Biochemist: The target is an EF-hand domain-containing protein, with this sequence: MIKGRLKNGFDIILQDEAVDDFEVFEALCDLEGDDADMKQILFIYRRLLGKEQYEALKAYLTEKDGRISLTEMMEILEEILGMSNETKNS

The starting binder is a nanobody, numbered sequentially along its chain: QVQLVESGGGLVQAGASLRLSCAASGSGFGYLQSVIGWYRQAPGKQRELVAAIKGLLGFINYADSVKGRFTISRDRAKNMVYLQMNSLKPEDTAVYYCNFRYKVGLPETNSWGQGTQVTVSS

Computed backbone of the complex, before any changes:
């Protein structure tokens, strides 16, 4: 498992199977493709974090900011993906 | 806010090459669900897309008029985007702009650089 701390201070744990998941890669392709299937954001978040961590992250943001920013959720997802094999940094 | 700074423009003769650079900085810059690329605007004409890189996965698109001559690339570690322009023609003369936006229409995320002039003499 991979343990990480997001820039906003929230701690996450990624399971080994989540960081090497072909279905996450497929969802990324659908999200970033011509049709821009935005529902894939939800799938990717829940698959990478699991239900409990995903709900905890949303609660953390709500308490910290009083709202959940779409822009911040996109930035956080990119941070999490940077810890995984689906989008290796060179 | 996202800031974009272009460089590398100049005056060259037809057939020459130029390499444009775009340095990105500031809060809100990212690659997931984004489009970053190059537009150009010649005097009296509308700004037109030249080349773009889409998303974290990096899908690339070119205008038909530059395919085979121009190459867009990026260095995500340095937040740099490049446009290699080969076999330049007088019709490539324009101000070239770097652009960043998310594919989701977030108003604060559509950012433009100041532009860099490219002039191609015959």
């Amino acid at each position: 498992m991979i343990k990480g701390r997001l820039k906003n201070g929230f701690d996450i744990i990624l399971q080994d199977e989540a960081v090497d998941d072909f279905e996450v890669f497929e969802a990324l392709c659908d999200l970033e493709g011509d049709d821009a299937d935005m529902k894939q954001i939800l799938f990717i978040y829940r698959r990478l974090l699991g239900k409990e961590q995903y709900e905890a992250l949303k609660a953390y943001l709500t308490e910290k900011d009083g709202r959940i920013s779409l822009t911040e959720m996109m930035e956080i997802l990119e941070e999490i993906l940077g810890m995984s094999n689906e989008t290796k940094n060179s | 806010q996202v800031q974009l700074v272009e460089s590398g423009g100049g005056l060259v003769q037809a057939g020459a090459s130029l390499r444009l650079s775009c340095a990105a900085s500031g809060s809100g810059f990212g690659y997931l669900q984004s489009v970053i690329g190059w537009y150009r605007q010649a005097p009296g004409k509308q700004r037109e897309l030249v080349a773009a890189i889409k998303g974290l996965l990096g899908f690339i698109n070119y205008a038909d008029s530059v395919k085979g001559r121009f190459t867009i690339s990026r260095d995500r570690a340095k937040n740099m985007v490049y446009l290699q322009m080969n076999s330049l023609k007088p019709e490539d003369t324009a101000v070239y702009y770097c652009n960043f936006r998310y594919k989701v229409g977030l108003p604060e995320t559509n950012s433009w650089g100041q532009g860099t002039q490219v002039t191609v003499s015959s």

Structural biologist: All structures and binding effects here are inferred by computation, not measured.

Biochemist: The first candidate combines Gly28Glu and Leu32Asn in the binder's CDR1 with Leu56Thr in CDR2. What happens?

Structural biologist: Gly28 grazes the target's Glu75, while Leu32 lies against target Leu31, Met74, Leu77, Glu78 and Leu81, and Leu56 against Leu81 and Thr87. The combination is predicted to be strongly deleterious, and no reliable binding pose emerges. Lost hydrophobic contact or repulsion from Glu75 could be responsible, but the effects cannot be separated.

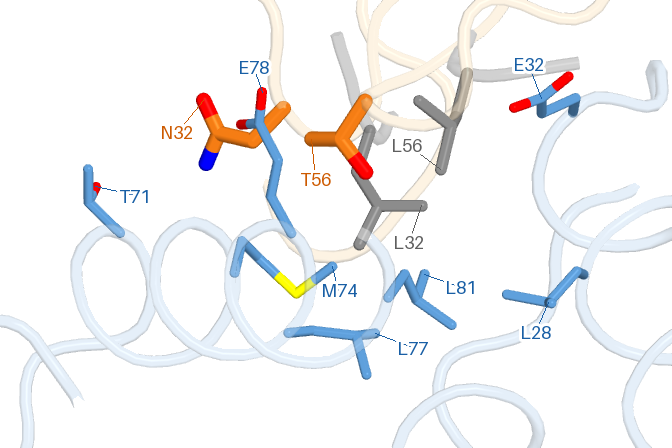
Leu32Asn and Leu56Thr near target Met74, Leu77 and Leu81, with old side chains gray, new ones orange and target residues blue. The close-ups each come from a single predicted structure, whose polar contacts are dashed; a bond that most other predictions lack is treated as absent in the text.

Biochemist: What about Gly30Asp in CDR1, with Leu56Arg and Leu57Val in CDR2?

Structural biologist: Gly30 brushes the target's Glu78, Leu56 meets Leu81, and Leu57 rests on Leu28 and Cys29. This set is also predicted to be strongly deleterious, leaving the binder's placement uncertain. It may suffer from putting charges beside an acid and a hydrophobic patch, though no single mutation can be blamed.

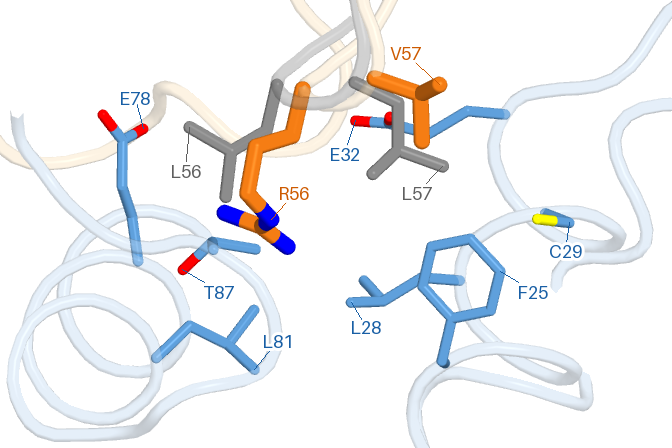
Leu56Arg and Leu57Val, overlaid on the earlier pose, near target Leu28, Cys29 and Leu81.

Biochemist: And Pro107His, in CDR3?

Structural biologist: Pro107 has no consistent contact with the target. The mutation is predicted to be neutral, so the starting design remains the running best. Histidine only skims the target's Thr71, and binder Gln33 loses a backbone hydrogen bond to Glu32.

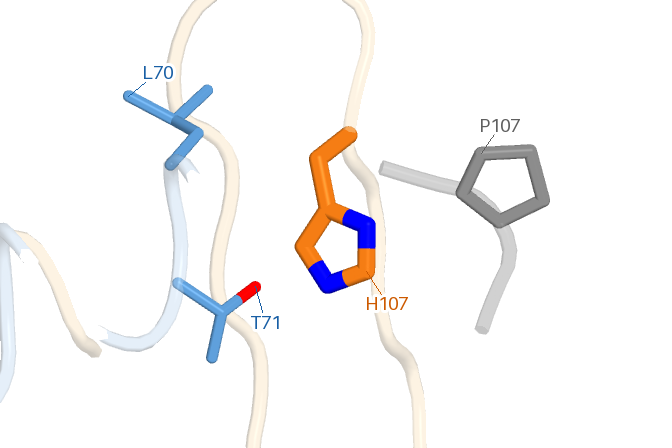
Pro107His near target Leu70 and Thr71, with the old binder overlaid on the new pose.

Biochemist: How does Leu32Ile fare?

Structural biologist: Leu32 sits among the target's Leu31, Met74, Leu77 and Leu81, its backbone hydrogen-bonded to Glu78. The swap is predicted to be deleterious, with no dependable pose. Isoleucine is just as hydrophobic but branches closer to the backbone, so shape probably matters here.

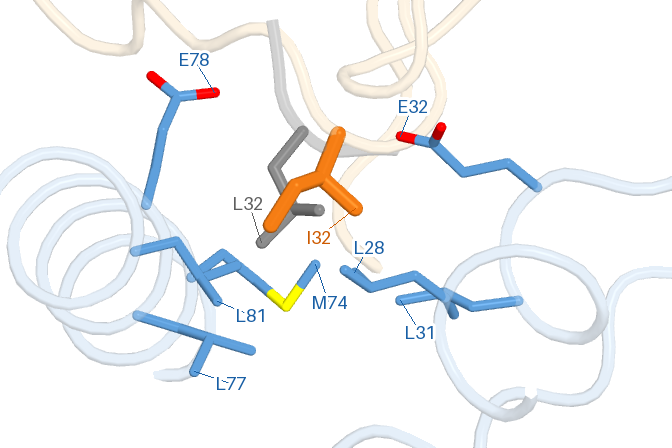
Leu32Ile amid target Leu31, Met74, Leu77 and Leu81.

Biochemist: Next door in CDR1, what does Tyr31Trp do?

Structural biologist: Tyr31 leans on the target's Glu78 and forms a backbone hydrogen bond to it. Tryptophan is predicted to be neutral and is not kept. It preserves both interactions, and the larger ring apparently finds nothing more to touch.

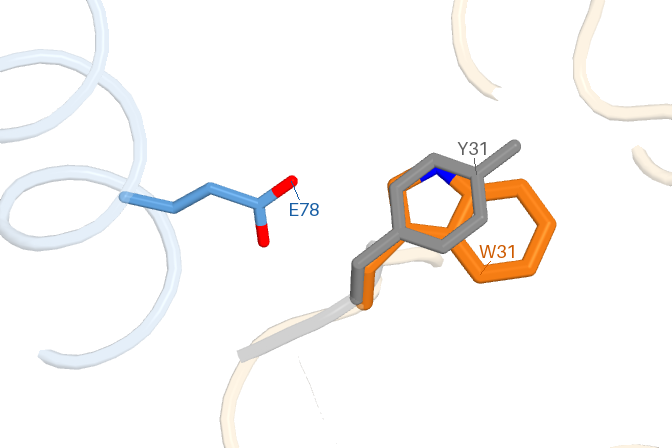
Tyr31Trp beside target Glu78.

Biochemist: What about Leu56His alone?

Structural biologist: Leu56 contacts the target's Leu81 and Thr87, and its backbone bonds to Glu32. The substitution is predicted to be strongly deleterious, and the model cannot place the binder with confidence. A flat, polar ring is probably a poor replacement for leucine against Leu81.

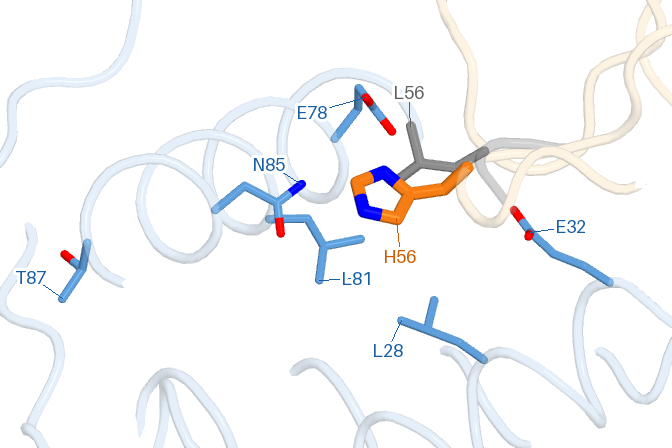
Leu56His near target Glu32, Leu81 and Thr87.

Biochemist: And Tyr31Arg?

Structural biologist: This replaces the ring lying against the target's Glu78. Arginine is predicted to be deleterious and yields no trustworthy pose. Since tryptophan is tolerated, an aromatic face may count for more here than a charge opposite to the glutamate's.

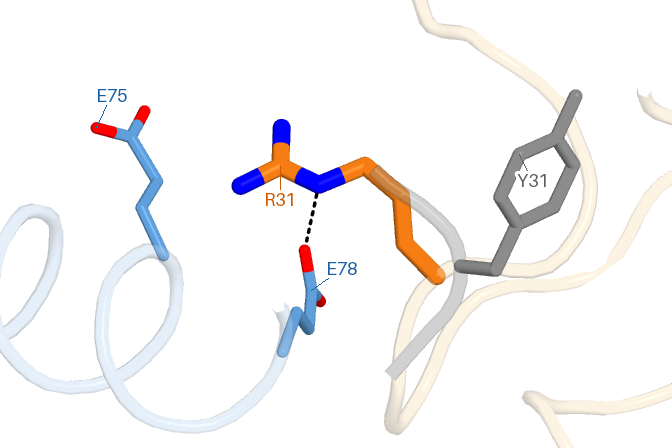
Tyr31Arg near target Glu75 and Glu78.

Biochemist: The next candidate combines Gly30Phe and Gln33Ile in CDR1 with Pro107His. What follows?

Structural biologist: Gly30 only grazes the target's Glu78, and Pro107 has no steady partner. Gln33 touches Leu31, Met38 and Met74 and hydrogen-bonds to Leu31's backbone. Together the mutations are predicted to be beneficial, and this becomes the running best. Phe30 settles against Met74 and Glu75, Ile33 against Leu31 and Met74, and His107 against Thr71. Better hydrophobic cover of Met74 is a plausible reason. Pro107His alone makes no predicted difference, but the credit here cannot be divided.

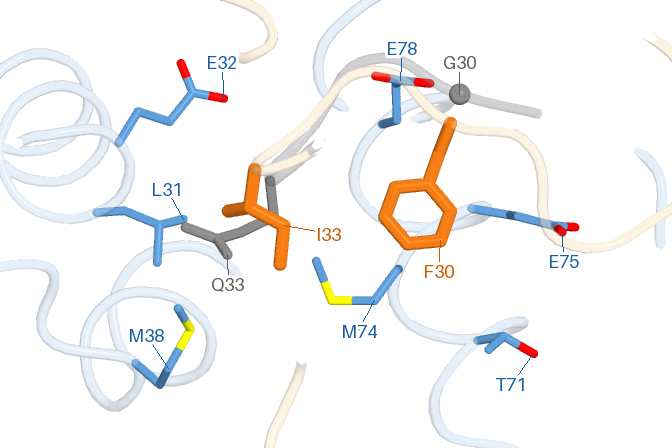
Gly30Phe and Gln33Ile near target Leu31, Met74 and Glu75.

Biochemist: On that background, what does Leu56Gly do?

Structural biologist: Leu56 now lies against the target's Glu78 and Leu81, still bonding to Glu32 through its backbone. Removing the side chain is predicted to be strongly deleterious, and the pose becomes uncertain. Like the histidine result, this suggests a need for leucine's nonpolar bulk, although glycine may also loosen the loop.

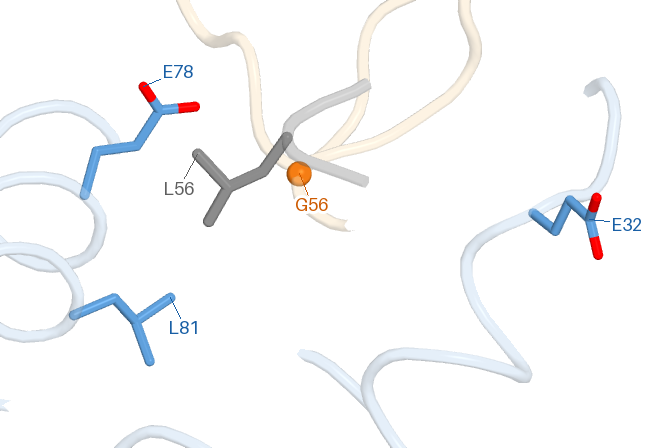
Leu56Gly near target Glu32, Glu78 and Leu81.

Biochemist: How about Ser27Arg, in CDR1?

Structural biologist: Ser27 makes only glancing contact with the target's Glu75. Arginine is predicted to be beneficial and joins the running best. It too merely brushes Glu75, while binder His107 trades its packing against Thr71 for a hydrogen bond. The contacts do not clearly explain the gain, though a positive charge may suit this acidic stretch.

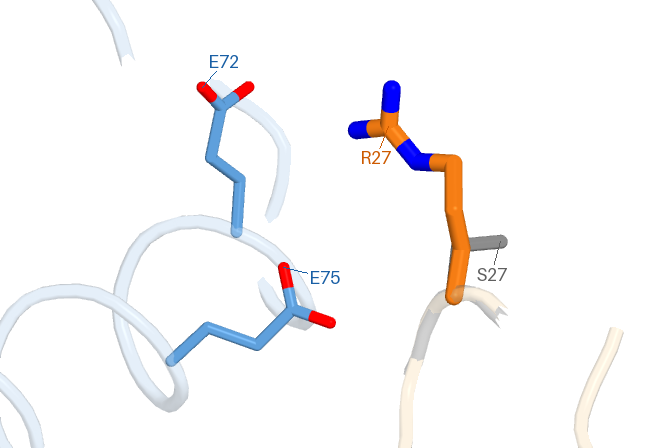
Ser27Arg near target Glu72 and Glu75.

Biochemist: What happens with Phe30Ser?

Structural biologist: Phe30 covers the target's Met74. The mutation is predicted to be strongly deleterious. Serine hydrogen-bonds to Glu78, but binder Leu32 loses its backbone bond to that residue and its contact with Glu32, and binder Lys54 loses its bond to Glu32's backbone. The ring therefore seems to steady the interface beyond its own contact.

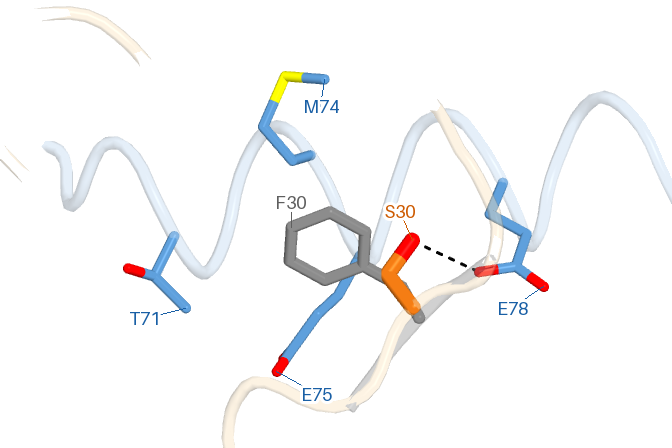
Phe30Ser near target Met74, Glu75 and Glu78.

Biochemist: And Gly55Arg, in CDR2?

Structural biologist: Gly55 is just within reach of the target's Glu32. This change is predicted to be strongly deleterious. Arginine forms a salt bridge with Glu78, but the pose shifts. Binder Phe30 picks up Met38 and Leu70, while Gly28 loses its backbone bond to Glu75 and Tyr31 loses its hold on Glu78. The new bridge probably cannot repay the disruption to CDR1.

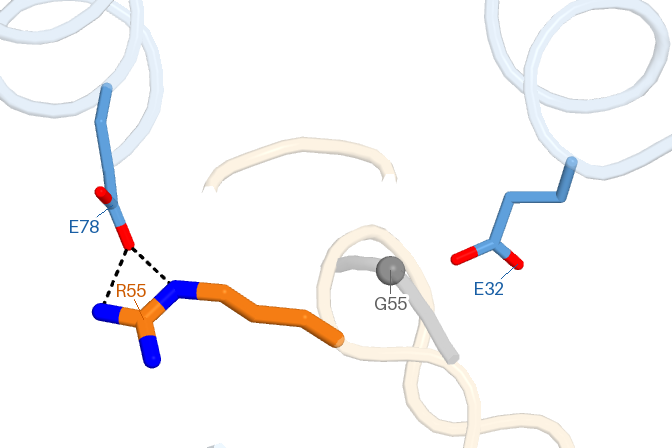
Gly55Arg near target Glu32 and Glu78.

Biochemist: What does Val104Trp do in CDR3?

Structural biologist: Val104 nestles against the target's Leu70 and Met74. The enlargement is predicted to be deleterious. Tryptophan keeps those contacts and reaches Met38 and Ile41, but binder Leu32 leaves Leu81 and Lys54 loses a hydrogen bond to Gly33's backbone. The bulky ring may lever other parts of the binder out of place.

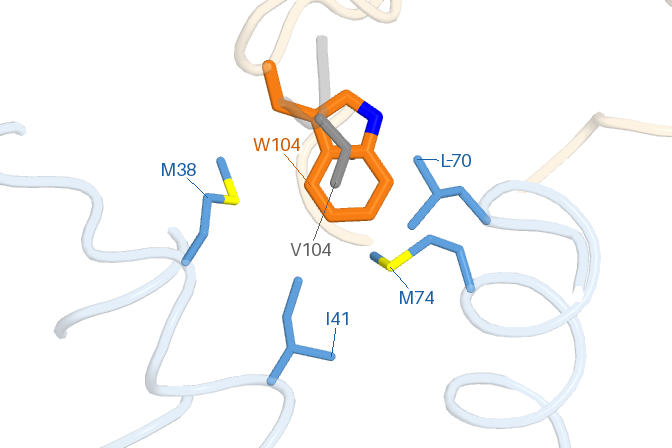
Val104Trp among target Met38, Ile41, Leu70 and Met74.

Biochemist: And Leu57Lys?

Structural biologist: Leu57 rests on the target's Leu28, Cys29 and Glu32, with a backbone hydrogen bond to Glu32. Lysine here is predicted to be deleterious. It only skims Cys29 and Glu32, and binder Leu32 and Leu56 both lose contact with Leu81. Despite the nearby acid, this spot seems to favor a nonpolar side chain.

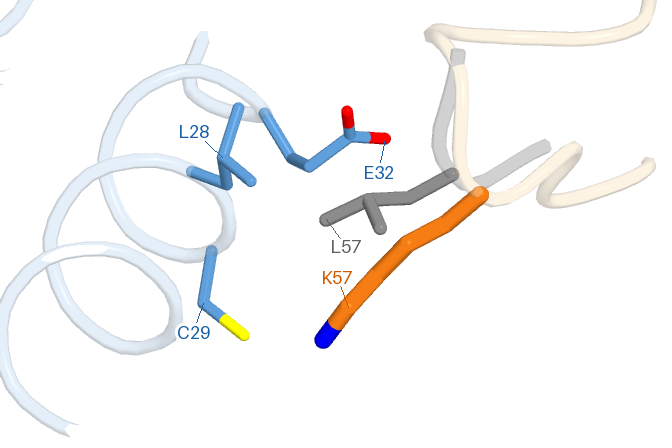
Leu57Lys near target Leu28, Cys29 and Glu32.

Biochemist: How does His107Leu fare?

Structural biologist: His107 hydrogen-bonds to the target's Thr71. Replacing it is predicted to be beneficial, giving a new running best. Leucine fits against both Leu70 and Thr71, and binder Arg27 gains a salt bridge with Glu72. It likely reaches nonpolar surface that proline and histidine leave unused, and the bridge may help too.

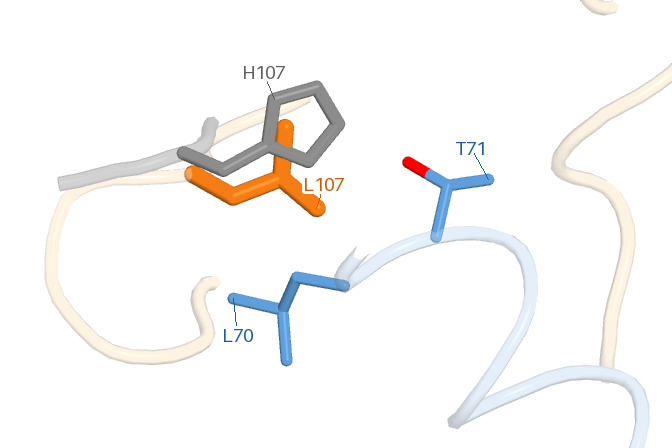
His107Leu beside target Leu70 and Thr71.

Biochemist: What about Ile33Gly?

Structural biologist: Ile33 touches the target's Leu31 and Met74, and its backbone bonds to Glu32. The mutation is predicted to be deleterious. The backbone bond survives, but the side-chain contacts go, as does Arg27's bridge to Glu72. Binder Lys54 gains a salt bridge with Asp34 and Val104 reaches Met38, apparently too little to offset the lost hydrophobic contact.

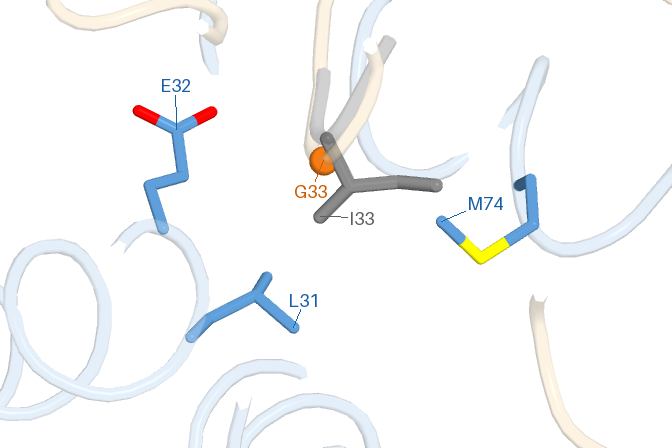
Ile33Gly near target Leu31, Glu32 and Met74.

Biochemist: Which design is best overall?

Structural biologist: The one carrying Ser27Arg, Gly30Phe, Gln33Ile and leucine in place of Pro107. It is predicted to be a large improvement on the start, with moderate confidence in the modelled interface. Its sequence is: QVQLVESGGGLVQAGASLRLSCAASGRGFFYLISVIGWYRQAPGKQRELVAAIKGLLGFINYADSVKGRFTISRDRAKNMVYLQMNSLKPEDTAVYYCNFRYKVGLLETNSWGQGTQVTVSS

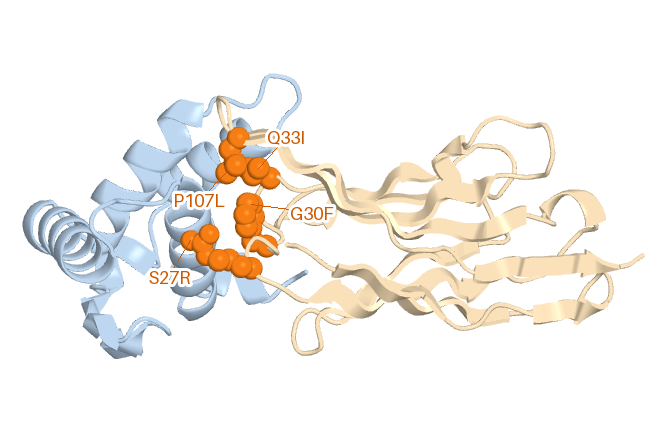
The final complex, with the target pale blue, the binder pale orange and side chains that differ from the start as orange spheres.

Biochemist: So what does this target want from a binder?

Structural biologist: The predictions favor well-fitted hydrophobic side chains on its helices. In the binder's CDR1, that means leucine at 32 among the target's Leu31, Met74, Leu77 and Leu81, with Phe30 and Ile33 also covering Met74, and an aromatic ring at 31 against Glu78. In CDR2, they favor leucines at 56 and 57, against Leu81 and Cys29 respectively. In CDR3, compact Val104 and Leu107 cover Leu70.

Around this core, the binder's backbone hydrogen-bonds to the target's Glu32, Glu75 and Glu78, while Arg27 pairs with Glu72 and bonds to Ser69.

The predictions disfavor arginine at 31 or 55 and lysine at 57, despite the neighboring acids. They also argue against shrinking 30, 33 or 56, histidine at 56, isoleucine at 32 and tryptophan at 104. A new salt bridge or a larger contact is unlikely to help if it unseats the rest of the interface.